# Recognizing Loops and a Hydrophobic Patch on an OsmC Family Protein

A site that combines nonpolar side chains with exposed loops poses a mixed chemical problem: a binder must cover the hydrocarbon while leaving charges and backbone groups with partners, whether protein or water. Here a nanobody faced such a site on a bacterial OsmC family protein.

Target sequence: MSLAEVTFPGGKKVDVDIKGLKVKTDQPKLSGGDGTAPSPFDLFFASIASCSGFYALSFCQSKGIETEGLKVSLDVDKDEEKGLISKINIEVTLPEQFPDKYKDAILRSIDLCTVKKNILNAPDFNLELK

Starting nanobody: QVQLVESGGGLVQPGGSLRLSCAASRSNILLFDVGWYRQAPGKERESVASHTWLGELNYADSVKGRFTISRDNAKNTVYLQMNSLKPEDTAVYYCTTESISSRELSWGQGTQVTVSS

The two are predicted to dock like this:
């Protein structure tokens, strides 16, 4: 039983069925796609951003803090020589009435993001033909 | 919105070379995919070459081994070196960019390349 299975609906599109839910991907136009959906690499960023957002949301809910005005955004720095991401920047905008006493605690909670943890402790990859 | 201006087009004999330049302004291109398209008379605009923000290169089969895309992020400029030119390469060449944060393409005005004896 696979965690995720892919299908190929045409062009550069690759759809993923994961736990009965469908995730669409495409490629940007400059990479030969139609630009109709995030690329696989966009989903890498989306997983980090949404995981960080979930920890921020969960923190606020656990303390009874209203989430209006809560924002989490992601940008990156690049290592041009290696052609790799050198830094992932997570910025958190707190609700106006967010208690000062919790500012360090919410950042520590966001830092526990399980997606980040599995990036920092990278799994082994195994590739097989069947 | 990034602004793109192409230069370097012209008339060249078969087997000759041209270097196209695309100067970008109003934004740096460090986090952009960049590329070149071309449109010959009576044909649809087609991709020629692209250079992703992470350094991946793509070429149309018709130009592989003859054309080289490059960029200089410090000069905010994209290049297309075209060698061994053929009459079939005659077209208007367009520089284009795509920000990693947007799916919207920006286009230059185009530069004419004519390959004829």

Numbering runs sequentially along each chain, without an antibody scheme. The target presented helical Phe41 and Phe45, strand residues Val76, Lys78 and Ile85, and loops bearing Leu30, Gly35 and Glu80. All structures and effects on binding were computed, and none was tested by experiment. Each candidate was made from, and compared with, the best design so far, called the reference.

## p.Thr96Tyr/p.Leu105Phe

With aromatic replacements at CDR3 positions 96 and 105, the candidate ranked far lower than the starting design. Binder Leu105 had rested against target Leu30, which Thr96 only grazed. No reliable binding arrangement emerged afterward. The rings may have crowded the target loop, but their effects could not be separated.

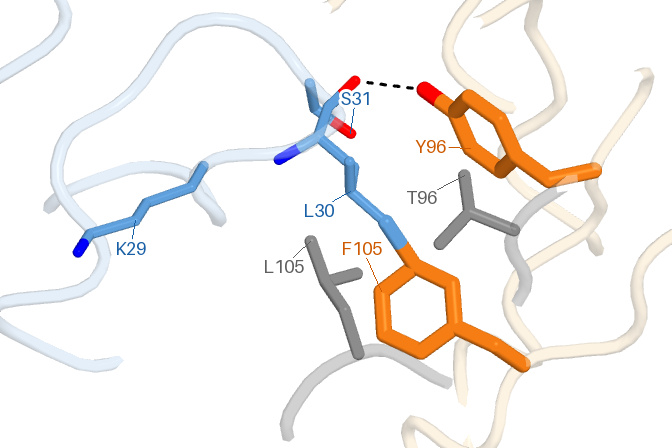
Replacements p.Thr96Tyr/p.Leu105Phe beside target Lys29, Leu30 and Ser31, with old side chains gray, new ones orange and target residues blue. Dashes in these pictures mark polar contacts in a single prediction; the discussion ignores those that don't recur across predictions.

## p.Arg103Lys

Exchanging CDR3 Arg103 for lysine was predicted to be harmful. Arginine had hydrogen-bonded to the backbone of target Gly35, whereas lysine scarcely reached that residue. Since the charge was preserved, the length and bonding geometry of arginine probably mattered.

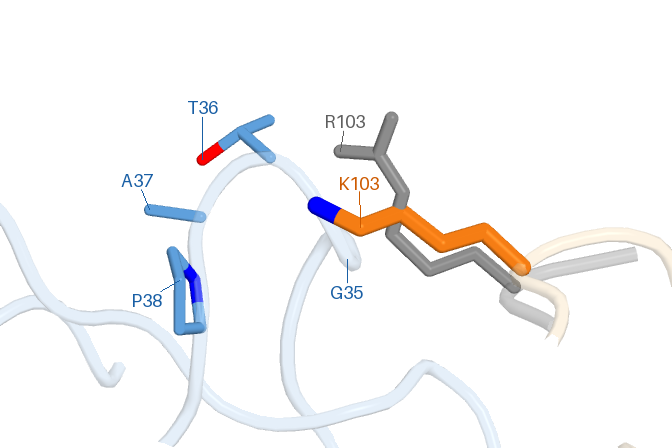
Replacement p.Arg103Lys near target Gly35, Thr36, Ala37 and Pro38.

## p.Trp53Asp/p.Arg103Phe

A candidate with aspartate at CDR2 position 53 and phenylalanine at CDR3 position 103 scored far below the reference. Binder Trp53 had covered target Phe41, Phe45, Val76 and Ile85, its backbone hydrogen-bonding to Lys78. The altered nanobody could not be placed with confidence. Aspartate is poorly suited to a nonpolar patch, and phenylalanine cannot reproduce arginine's bond to target Gly35, so either could have contributed.

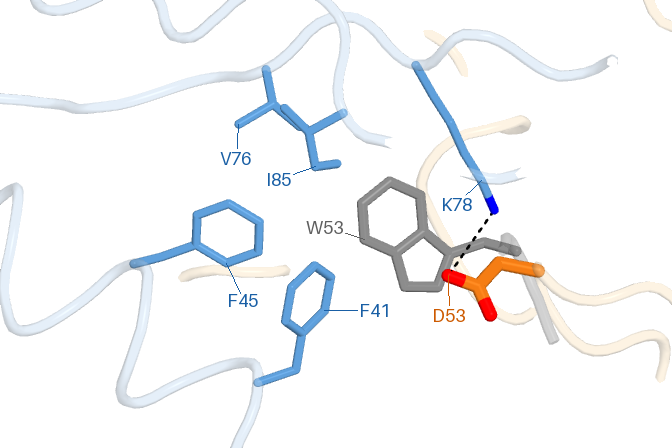
Replacement p.Trp53Asp with target Phe41, Phe45, Val76, Lys78 and Ile85.

## p.Gly35Pro

Proline in place of the binder's Gly35, at the end of CDR1, ranked much lower. Glycine had only brushed target Leu30, too little to explain why the complex became uncertain. Proline restricts the backbone and lacks an amide hydrogen, so it may have disturbed the nanobody's own structure.

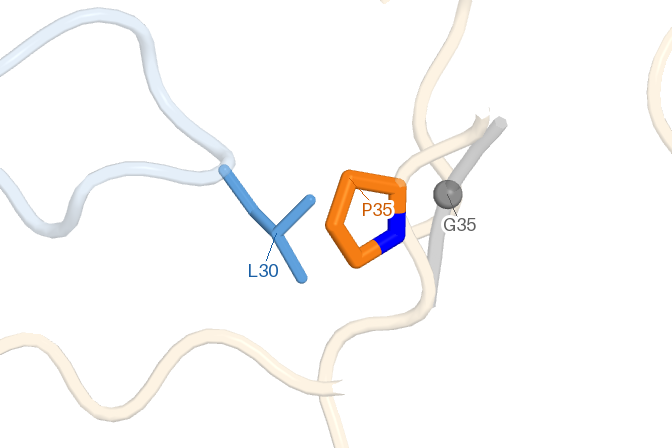
Replacement p.Gly35Pro, superimposed on the reference pose, near target Leu30.

## p.Leu54Gly

Reducing CDR2 Leu54 to glycine was predicted to be very harmful. The leucine had lain against target Phe41 and Leu84, and without it no dependable complex was obtained. Lost nonpolar coverage and a looser backbone beside binder Trp53 were both plausible causes.

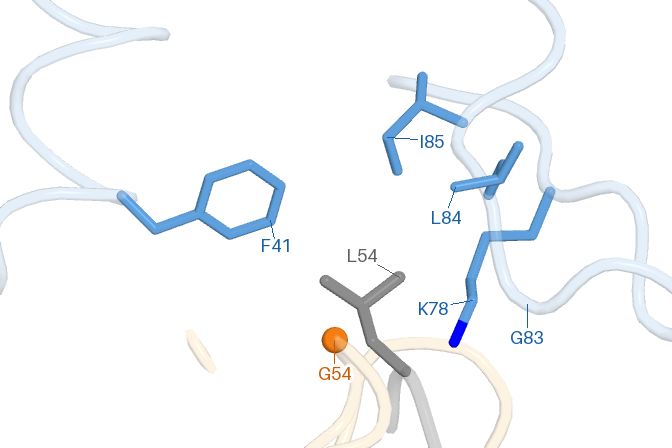
Replacement p.Leu54Gly with target Phe41, Lys78, Gly83, Leu84 and Ile85.

## p.Thr96Asn

Asparagine at CDR3 position 96 scored far below threonine. The original contact with target Leu30 had been marginal, yet the candidate had no well-defined placement. The branched threonine may have supported the base of CDR3, although the contacts did not establish this.

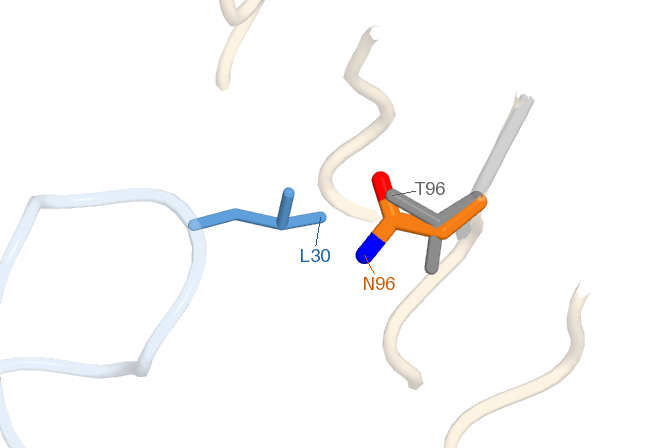
Replacement p.Thr96Asn, laid onto the reference pose, beside target Leu30.

## p.Glu98Asn

Changing CDR3 Glu98 to asparagine gave a candidate that ranked higher and became the reference. Glutamate had skimmed target Pro28, Lys29 and Leu30, while asparagine retained only a faint contact with Leu30. No new interaction accounted for the gain.

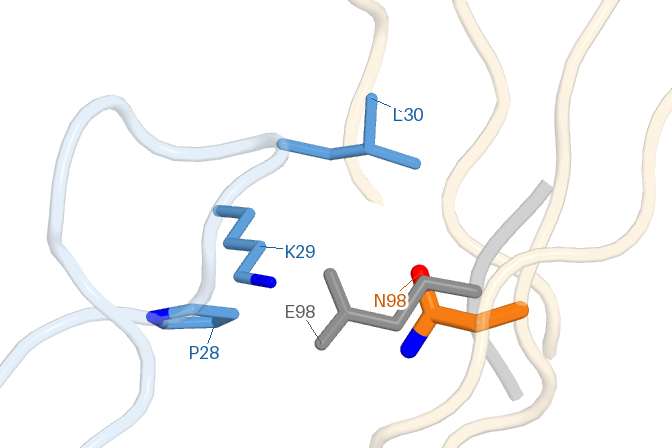
Replacement p.Glu98Asn alongside target Pro28, Lys29 and Leu30.

## p.Leu105Pro

The candidate carrying proline at CDR3 position 105 ranked far lower than the new reference. Leucine had packed against target Leu30, but with proline the binding mode was unresolved. The short ring could have both removed that packing and bent CDR3.

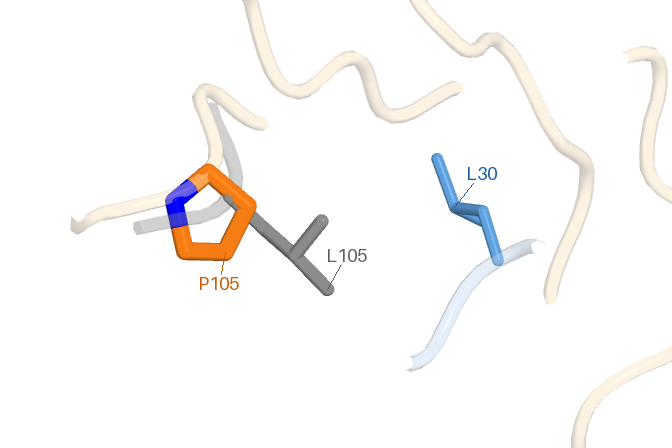
Replacement p.Leu105Pro, overlaid on the reference pose, with target Leu30.

## p.Ser50Arg

Substituting arginine for CDR2 Ser50 was predicted to be strongly harmful. Both residues packed against target Leu30 and hydrogen-bonded to its backbone, so the contacts left the result unexplained. Accommodating a long, charged side chain in serine's place may have been costly.

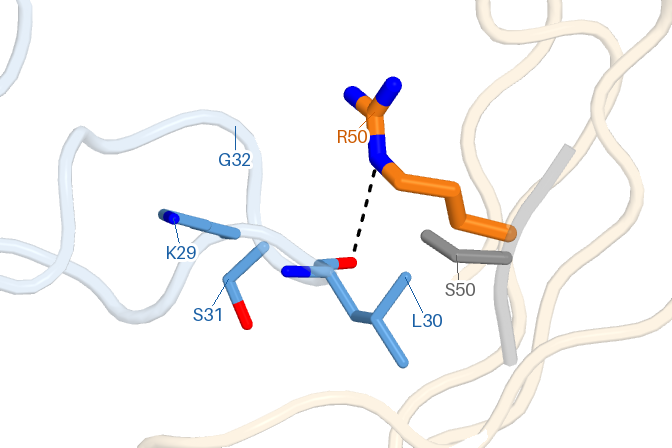
Replacement p.Ser50Arg beside target Lys29, Leu30, Ser31 and Gly32.

## p.Thr96Asn in the Asn98 background

Made in the reference carrying Asn98, p.Thr96Asn again scored far below its parent. Threonine's light touch on target Leu30 once more gave way to an uncertain complex. The penalty thus held with either residue at binder position 98.

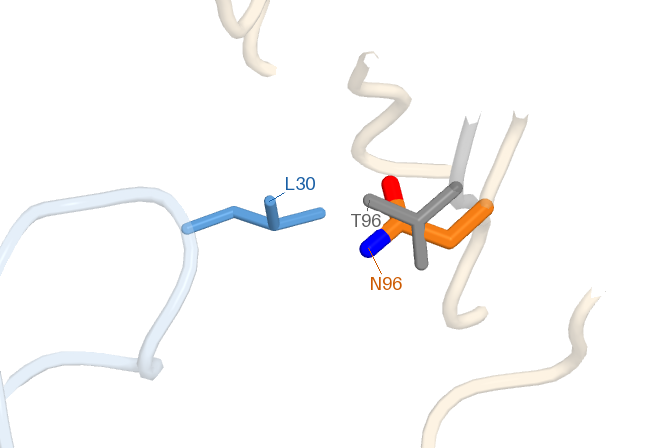
Replacement p.Thr96Asn next to target Leu30.

## p.Thr52Val

Valine at CDR2 position 52 ranked much lower than threonine. Binder Thr52 had made only glancing contact with target Ser31, and the candidate yielded no trustworthy pose. Because valine has nearly the same shape but lacks the hydroxyl, that group may have helped organize the loop carrying binder Trp53 and Leu54.

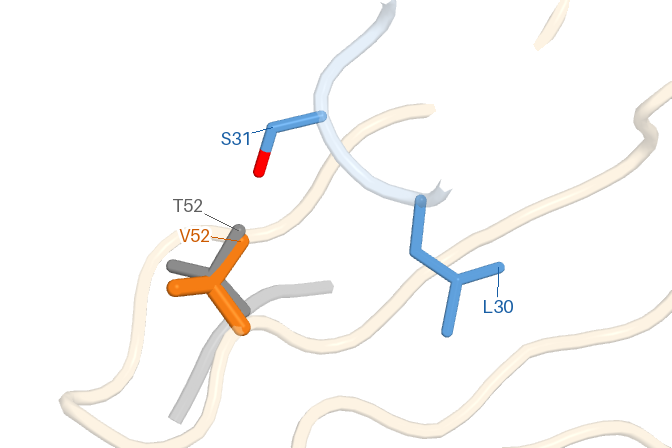
Replacement p.Thr52Val near target Leu30 and Ser31.

## p.Leu30Ser/p.Asn58Leu

Together, serine at CDR1 position 30 and leucine at CDR2 position 58 were predicted to be helpful, and both were carried forward. The binder's Leu30 had leaned against target Glu80. Serine instead hydrogen-bonded to that residue and, through its own backbone, to target Lys78. Meanwhile, binder Leu58 settled against target Ser31, where asparagine had only grazed target Leu30 and Ser31. A polar partner for the acid and closer packing on the loop both made chemical sense, but neither replacement was tested alone.

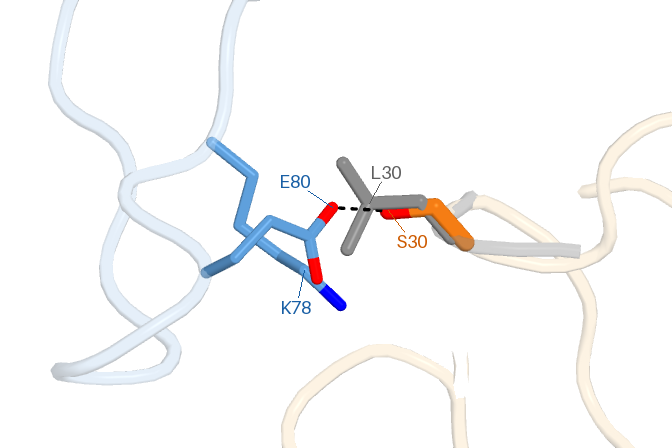
Binder replacement p.Leu30Ser with target Lys78 and Glu80.

## p.Leu105Ile

With isoleucine at CDR3 position 105, the design scored below the reference. Leucine by now lay against both target Lys29 and Leu30, whereas its isomer kept only the Lys29 packing. Moving the branch toward the backbone apparently worsened the fit despite similar hydrophobicity.

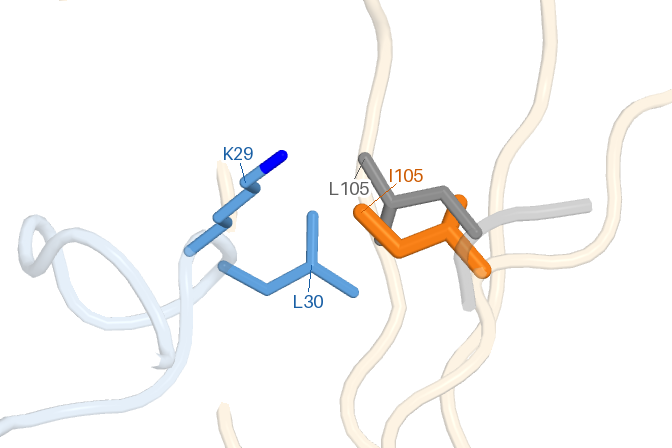
Replacement p.Leu105Ile beside target Lys29 and Leu30.

## p.Asn98Glu

Restoring glutamate at CDR3 position 98 was predicted to be harmless, ranking about level with the reference, which kept Asn98. Where asparagine had hardly met target Leu30, glutamate packed against it and hydrogen-bonded to its backbone. Binder Thr96 also gained packing there. The cost of taking a carboxylate out of water may have offset these additions, and the earlier advantage of asparagine appeared to depend on the surrounding sequence.

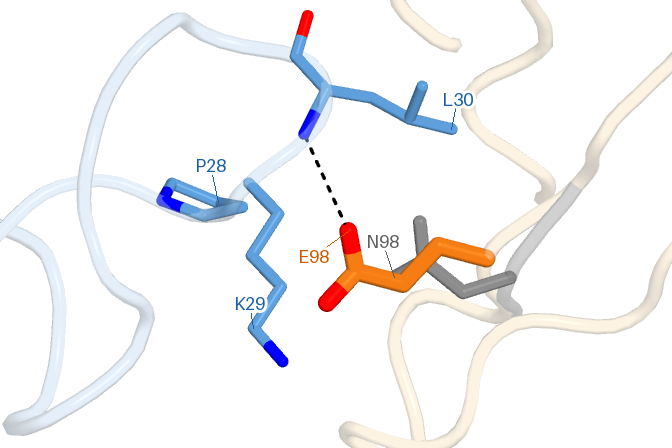
Replacement p.Asn98Glu near target Pro28, Lys29 and Leu30.

## p.Asp33Asn

Asparagine in place of CDR1 Asp33 scored above the reference and was retained. Both side chains rested on target Leu30, so the contacts alone offered no explanation. A neutral amide was probably easier to bury against that hydrocarbon than a charged group of similar size.

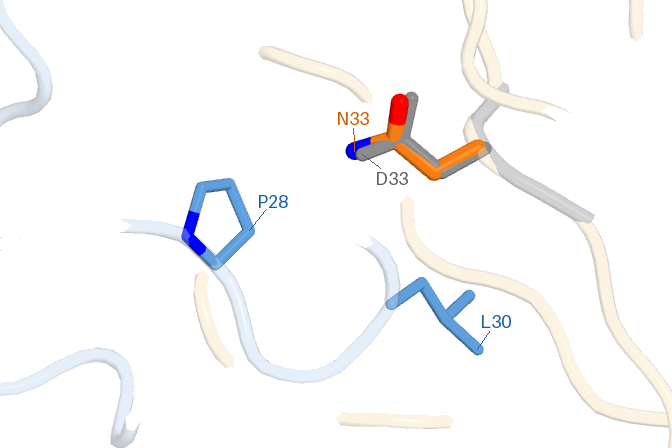
Replacement p.Asp33Asn with target Pro28 and Leu30.

## p.Trp53Met

The candidate with methionine at CDR2 position 53 ranked far lower. Tryptophan had spanned target Phe41, Phe45, Val76, Lys78 and Ile85, with a backbone hydrogen bond to Lys78. Methionine gave no convincing complex, suggesting that a flexible nonpolar chain could not stand in for the broad, rigid indole.

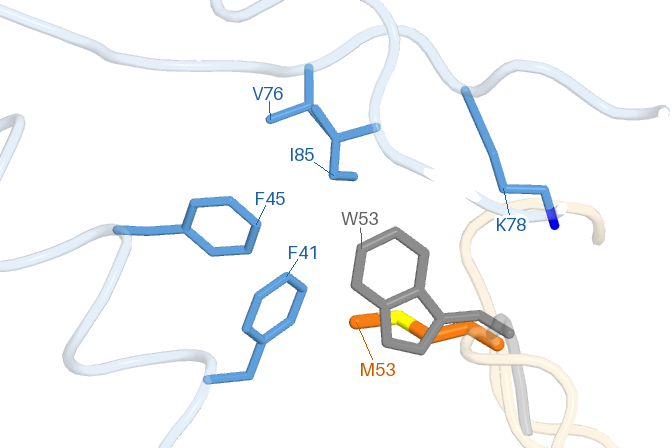
Replacement p.Trp53Met, superimposed on the reference pose, among target Phe41, Phe45, Val76, Lys78 and Ile85.

## The resulting design: p.Leu30Ser/p.Asp33Asn/p.Asn58Leu/p.Glu98Asn

The best design was the reference established by p.Asp33Asn. It ranked far higher than the starting nanobody, and its interface was predicted with moderate confidence.

Final sequence: QVQLVESGGGLVQPGGSLRLSCAASRSNISLFNVGWYRQAPGKERESVASHTWLGELLYADSVKGRFTISRDNAKNTVYLQMNSLKPEDTAVYYCTTNSISSRELSWGQGTQVTVSS

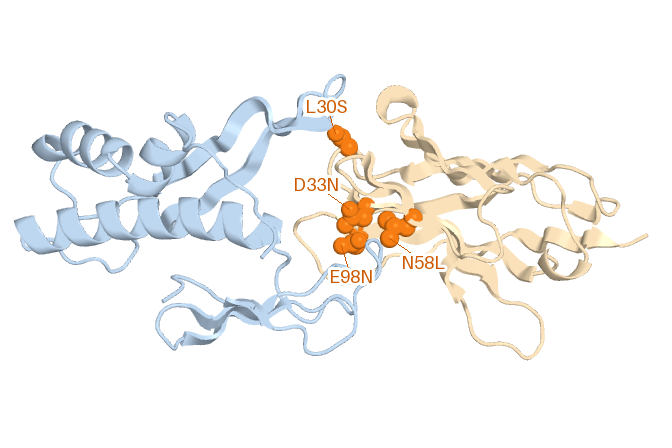
The whole final complex, with the target pale blue, the binder pale orange and side chains that differ from the start as orange spheres.

## What the target asked of a binder

At the hydrophobic patch around target Phe41, the predictions favored a broad aromatic at binder position 53 with leucine beside it at 54. Around target Leu30, they favored the binder's small, hydrogen-bonding Ser50, neutral Asn33 and a leucine at 105. Binder Arg103 supplied the reach to the backbone of target Gly35. Polar Ser30 facing target Glu80 and nonpolar Leu58 against target Ser31 were favored as a pair, while binder position 98 accepted either asparagine or glutamate once that pair was present.

The predictions argued against proline at binder positions 35 and 105, a bulky charge at 50, and smaller side chains at 53 or 54. They also favored keeping binder Thr52 and Thr96, where even modest replacements carried large penalties although the threonines made little contact with the target.